Scientist: The target is IbpA, an HSP20 family molecular chaperone from Armatimonas: MTRFTEEALRAFLDNQGGISRFWQPAADVHETDGELVIKLELAGATIETLSVTLSGDGRHLTVSGARGESPAERRLVCHQLEIYFGPFERTFEIPDDFRVEREGITATLKNGFLTIRLPERARVPTRSIPISQE

The starting nanobody, numbered sequentially along its chain, is: EVQVVESGGGLVQPGGSLRLSCAASGFSSTEYINNMGWYRQAPGNQHERVAIIFRTGFAMYPDSVKGRFTISRDNAKNTGYLQMNSLKSEDTAVYYCATNLVRPGYELLLYWGQGTQVTVSS

In silico complex, binder last:
């Protein structure tokens, strides 16, 4: 068992360069009933530090945010640390033949899962909430 | 109707500064702006996120702008700001504001603005 202080671990992780410093949540992507559905495992995340964005060309959907560990106590010795806390980001490429209706995209966080529904264009009228690009 | 409107773009010399604004409006009292992000696209390039700020005040930046760009938000005005310092020619792009609106039931809705041009040239 490797032992280290919390401060030493955080310093090591902070010295990891580039995009590798963002952990990537596990995710499933599937289609159903004319929707593309992306489901991410985000235990401990809250909606307040969560973002879902589709690129202007409609080809890349990005989920980003951060999950924090509750800082209730100081740790004297760490025997095993496997759960990553901090910033996360994952980008999904939309299938070339799937034309997303960007005005109908929704995301719901429930029970530690984020479910993103991307309807295909020309299927169902958009939700009543206005979508604006002005 | 929900609207997201950018402003503050323009022409600036290398090394100069600009401040972009993003104002959101038209949502109900049970809804709120969860996060506000700035994205840019130059001709021939993919969109790049240059900043995002969450409701908690936590902000994220890519290495290409870290230390030069600062995002902030005024929740009372539903407005976000991007302060861009030490601008370089490679910062030339159309800058878009995007936000997630939260509705009851933990539903996120995505809104984009129409973009504002930033040009950095000597």
């Amino acid at each position: 068992m490797t032992r280290f202080t919390e401060e030493a671990l955080r310093a090591f992780l902070d010295n990891q360069g580039g995009i590798s410093r963002f952990w990537q949540p596990a995710a499933d992507v599937h289609e159903t009933d004319g929707e593309l559905v992306i489901k991410l495992e985000l235990a401990g995340a809250t909606i307040e530090t969560l973002s879902v964005t589709l690129s202007g060309d409609g080809r890349h959907l990005t989920v980003s945010g951060a999950r924090g560990e509750s800082p209730a106590e100081r740790r004297l010795v760490c025997h095993q640390l496997e759960i990553y806390f901090g910033p996360f980001e994952r980008t999904f490429e939309i299938p070339d033949d799937f034309r997303v209706e960007r005005e109908g995209i929704t995301a719901t966080l429930k029970n530690g899962f984020l479910t993103i529904r991307l309807p295909e264009r020309a299927r169902v009228p958009t939700r009543s909430i206005p979508i604006s690009q002005e | 109707e929900v609207q997201v409107v950018e402003s503050g773009g323009g022409l600036v010399q290398p090394g100069g500064s600009l401040r972009l604004s993003c104002a959101a409006s038209g949502f109900s009292s049970t809804e709120y702006i969860n996060n506000m992000g700035w994205y840019r696209q130059a001709p021939g390039n993919q969109h790049e996120r240059v900043a995002i700020i969450f409701r908690t005040g936590f902000a994220m930046y890519p290495d290409s702008v870290k230390g030069r760009f600062t995002i902030s938000r005024d929740n009372a005005k539903n407005t976000g700001y991007l302060q861009m310092n030490s601008l370089k020619s490679e910062d030339t792009a159309v800058y878009y504001c995007a936000t997630n609106l939260v509705r009851p039931g933990y539903e996120l809705l995505l809104y984009w603005g129409q973009g504002t041009q930033v040009t950095v040239s000597s």

Colleague: None of these binders has been made or tested; all structures and binding effects are predictions.

Scientist: The first round is Y106D, in the binder's CDR3. What does it do?

Colleague: The tyrosine rests against target I47, and its backbone hydrogen-bonds to that of target L109. With aspartate, predicted affinity increases greatly, making this the running best. The backbone bond stays and the I47 contact goes. Binder L110 also shifts from target L54 to V52 and I105, while binder W112 picks up L54. A small polar residue may let the loop settle better.

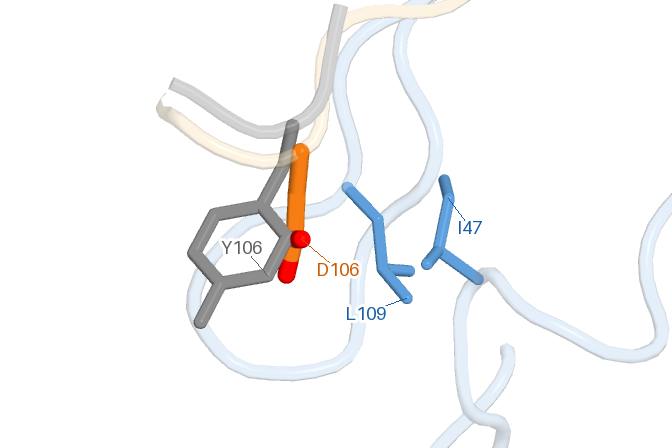
Y106D beside target I47 and L109, with the old side chain in gray, the new one in orange and target residues in blue. Here and below, any dashes link polar atoms that lie close in one sampled model; some don't hold up in repeat predictions, and the text doesn't count them.

Scientist: Keeping D106, what about L110M, further along CDR3?

Colleague: The leucine lies against target V52, T53 and I105. The modelled interface deteriorates with methionine, so leucine stays. Methionine reaches the same residues and adds target L54, so lost contact is not the explanation. Its flexible chain may be more costly to hold in place.

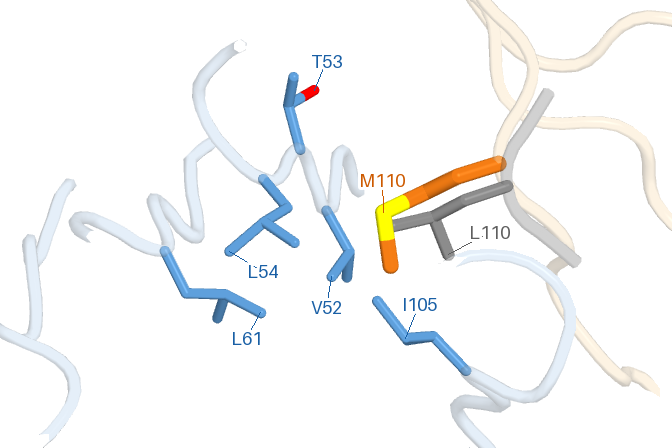
L110M with target V52, T53, L54, L61 and I105.

Scientist: And an aromatic residue there, L110W?

Colleague: Replacing that same leucine on target V52, T53 and I105 is expected to reduce affinity sharply, and the change is dropped. No reliable bound arrangement emerges, so there are no new contacts to read. Tryptophan is plausibly too bulky for the space.

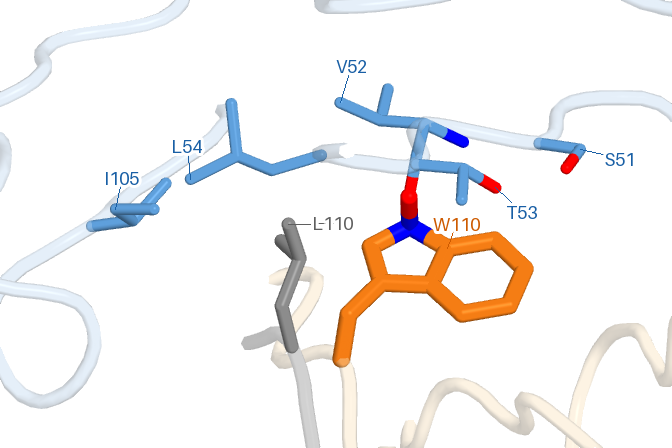
L110W with target S51, V52, T53, L54 and I105.

Scientist: How does F54S, in CDR2, fare?

Colleague: The phenylalanine ring covers target T49, L50, S51 and G65. Predicted affinity decreases steeply with serine, so F54 remains. The variant cannot be placed on the target with confidence. Serine probably cannot replace the broad surface that the ring lays across this patch.

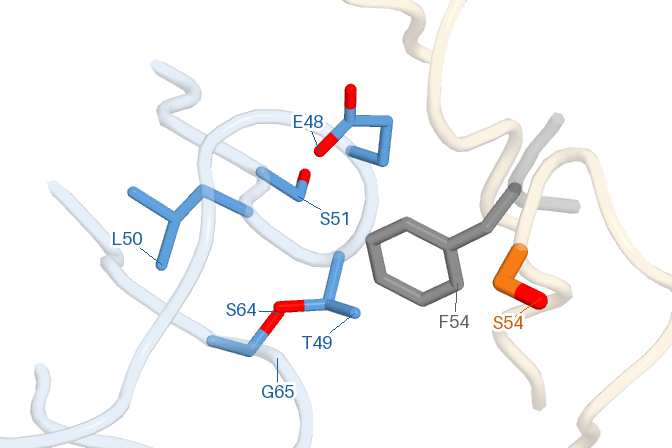
F54S with target T49, L50, S51, G65 and their neighbours.

Scientist: Back in CDR3, what happens with L110G?

Colleague: This removes the side chain that meets target V52, T53 and I105. The modelled interface deteriorates badly, and the running best stands. Glycine makes no lasting contact. In the binder's framework, H47 also loses target S55, and W112 loses target L54 and R102. Both the missing nonpolar surface and a looser backbone could contribute.

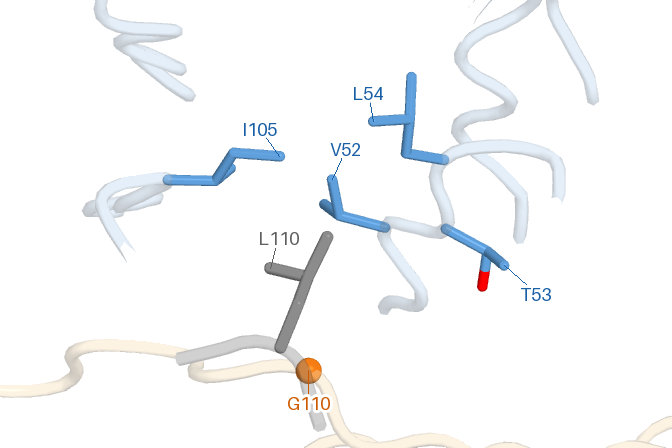
L110G with target V52, T53, L54 and I105.

Scientist: What does D106M do?

Colleague: The aspartate's contact is its backbone hydrogen bond with target L109. Methionine brings a large decrease in predicted affinity, so D106 is kept. The backbone bond survives and contact with target I47 returns, much as with tyrosine. That resemblance suggests that large, mostly nonpolar side chains suit this position poorly, even when they reach the target.

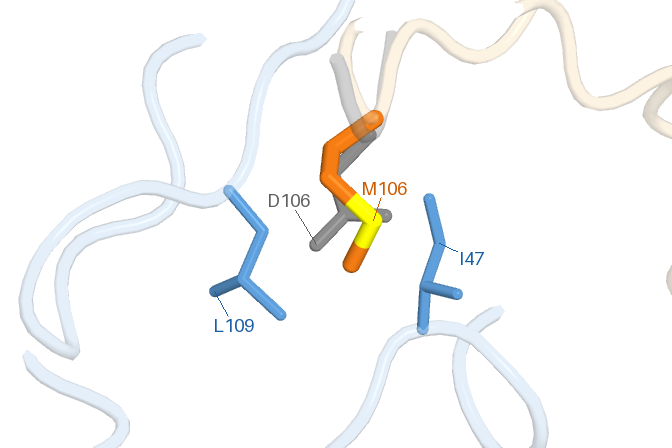
D106M with target I47 and L109.

Scientist: And N35M, in CDR1?

Colleague: The asparagine hydrogen-bonds to the backbone of target L50 and leans on S51. This change is expected to reduce affinity and is not carried forward. Methionine still touches S51, but its side chain cannot donate a hydrogen bond. Binder Y39 gains contact with target S55, and binder H47 bonds to target D57, apparently without making up for the lost bond.

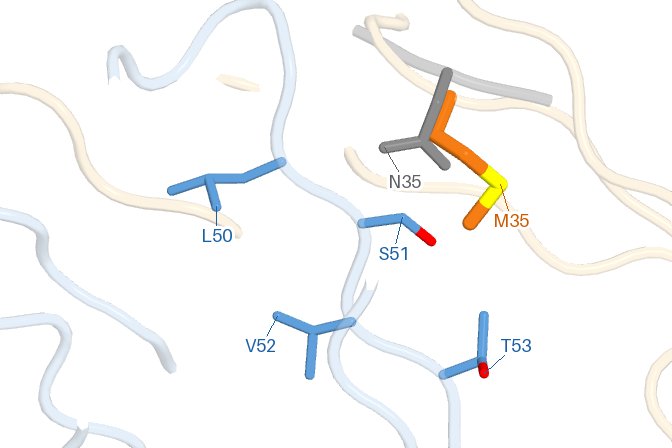
N35M with target L50, S51, V52 and T53.

Scientist: N100Q lengthens a CDR3 side chain by one carbon. What follows?

Colleague: The asparagine sits against target V52 and hydrogen-bonds to its backbone. Predicted affinity decreases markedly, so N100 stays. Glutamine keeps both interactions and also touches target S51, but binder L110 loses target V52 and I105, and binder H47 loses target S55. Making the same bond with a longer side chain may push nearby parts of the binder out of position.

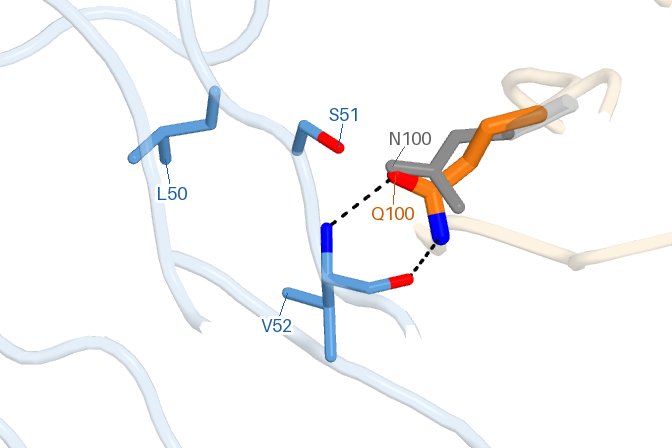
N100Q with target L50, S51 and V52.

Scientist: What about V102D, also in CDR3?

Colleague: The valine touches target I47. With aspartate the modelled interface deteriorates severely, and the change is set aside. The prediction gives no dependable binding position. A likely reason is that a charged group would have to shed water beside the nonpolar isoleucine.

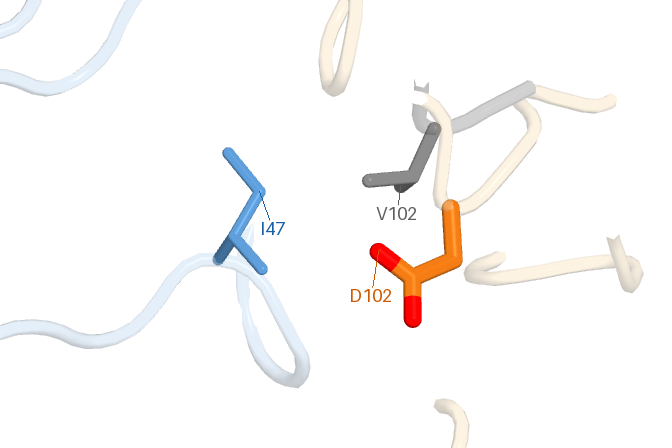
V102D, laid onto the earlier design's pose, with target I47.

Scientist: How does the round with Y32F, in CDR1, turn out?

Colleague: The tyrosine only grazes target I47 and E48. Predicted affinity decreases without its hydroxyl, so Y32 is retained. Phenylalanine brushes just I47, and binder W112 loses target L54. The hydroxyl may suit the polar surroundings of E48, but such faint contacts do not clearly explain the result.

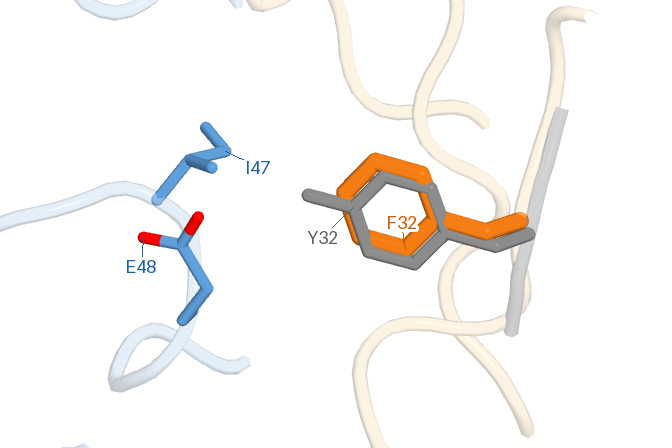
Y32F with target I47 and E48.

Scientist: D106N removes a charge. What is the effect?

Colleague: The aspartate, as before, pairs with target L109 through its backbone. Predicted affinity is essentially unchanged, and the running best keeps D106. Asparagine preserves that pairing, adds a hydrogen bond to the L109 backbone, and touches target I47 and L109. So the charge seems dispensable, and touching I47 is not harmful in itself. Being small and polar is probably what separates these two residues from tyrosine and methionine.

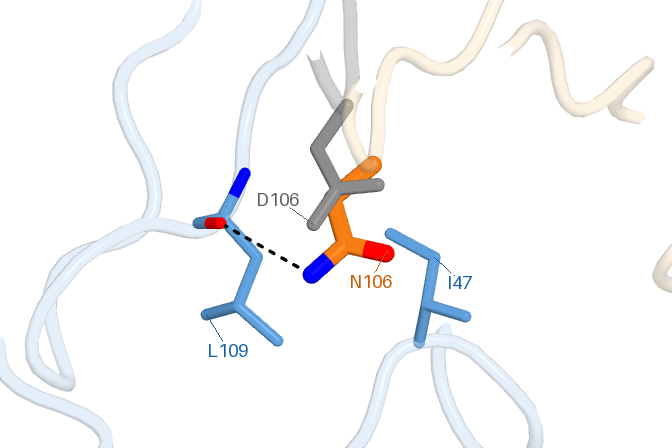
D106N with target I47 and L109.

Scientist: And V102A?

Colleague: This trims the valine that meets target I47. It is expected to enhance affinity, and it joins D106 in the running best. Alanine has no persistent target contact. Binder L108 also stops packing against target A107, and binder W112 against target L54, so the contacts do not explain the gain. Perhaps a small, uncharged residue gives the loop room without the cost of aspartate's charge.

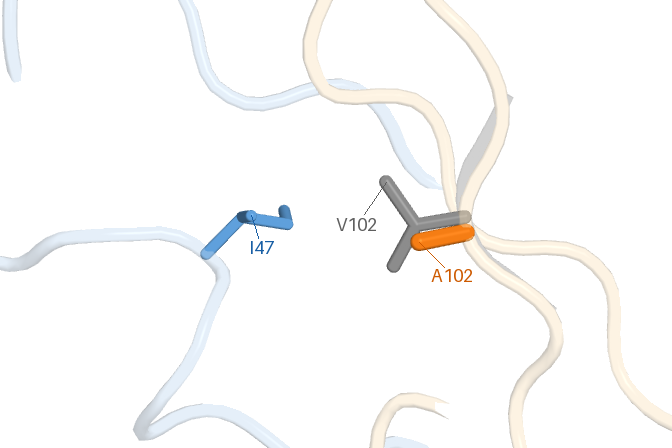
V102A with target I47.

Scientist: With A102 in place, what does N100L do?

Colleague: The asparagine still contacts target V52 and bonds to its backbone. Leucine is expected to reduce affinity greatly, so it is not adopted. The variant has no trustworthy placement on the target. Leucine is similar in size but lacks the amide, which would presumably leave a polar backbone group on the target without a partner.

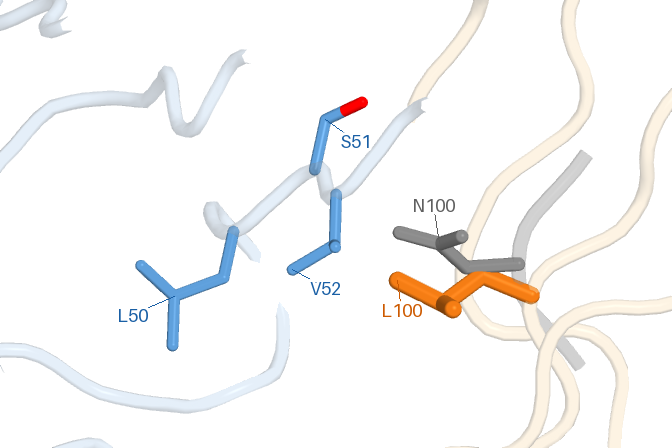
N100L with target L50, S51 and V52.

Scientist: What comes of L110P?

Colleague: The leucine is still seated on target V52, T53 and I105. With proline the modelled interface improves, and this becomes the running best. Proline touches only I105, while binder L108 gains contact with target L50. Its compact nonpolar ring restricts the backbone and may hold the loop in a favorable shape. That would fit the poorer predictions for flexible methionine and glycine and for bulky tryptophan, although those variants still have V102.

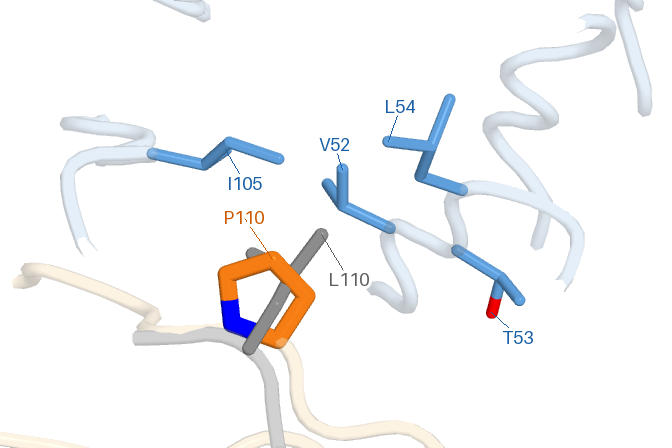
L110P with target V52, T53, L54 and I105.

Scientist: And N100E?

Colleague: This again replaces the asparagine that rests on target V52 and bonds to its backbone. Predicted affinity decreases sharply, leaving the running best as it is. No convincing complex is predicted. Glutamate has glutamine's extra length, adds a charge and cannot normally donate a side-chain hydrogen bond, all of which probably count against it here.

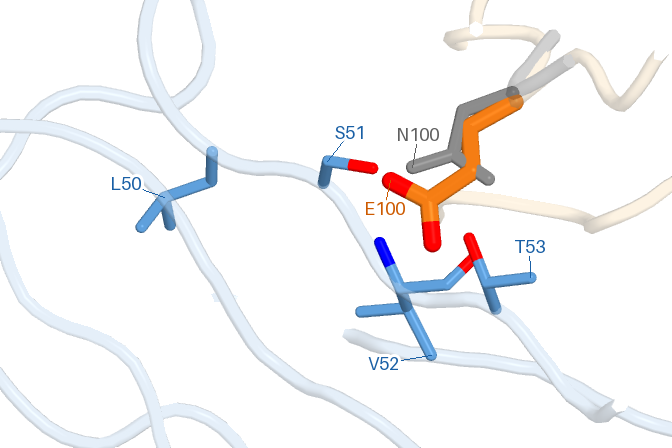
N100E, laid onto the earlier design's pose, with target L50, S51, V52 and T53.

Scientist: Which design ranks best overall?

Colleague: The one combining Y106D, V102A and L110P. Its interface is modelled with confidence, and its predicted affinity is far above that of the starting nanobody.

Its sequence is: EVQVVESGGGLVQPGGSLRLSCAASGFSSTEYINNMGWYRQAPGNQHERVAIIFRTGFAMYPDSVKGRFTISRDNAKNTGYLQMNSLKSEDTAVYYCATNLARPGDELLPYWGQGTQVTVSS

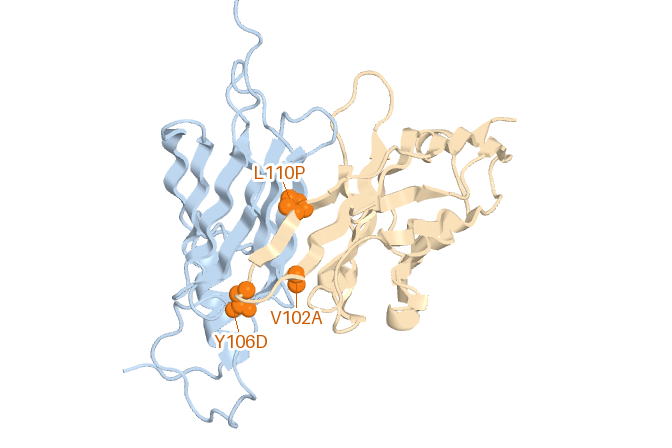
The final complex, with the target in pale blue, the binder in pale orange and the side chains changed by Y106D, V102A and L110P as orange spheres.

Scientist: So what does this target want from a binder?

Colleague: The predictions favor a binder that hydrogen-bonds to the target's exposed backbone. Binder N34, N35 and N100 do this along target I47, L50 and V52, while the backbones of binder D106 and L108 pair with target L109 and A107. Around these bonds, binder F54 covers target T49 to S51, binder Y39 bonds to target T53, and binder R49 forms a salt bridge with target E89. N34, Y39, R49 and L108 are never varied, so their importance is inferred from contacts alone.

On the binder, the favored side chains are asparagine at 35 and especially 100, an aromatic ring at 54, and tyrosine at 32. CDR3 is predicted to do best with compact residues: alanine at 102, aspartate or asparagine at 106, and proline at 110. The predictions argue against a longer or nonpolar residue at 100, a negative charge at 102, large hydrophobic groups at 106, and bulk or extra flexibility at 110. Fit appears to matter more here than touching additional target residues.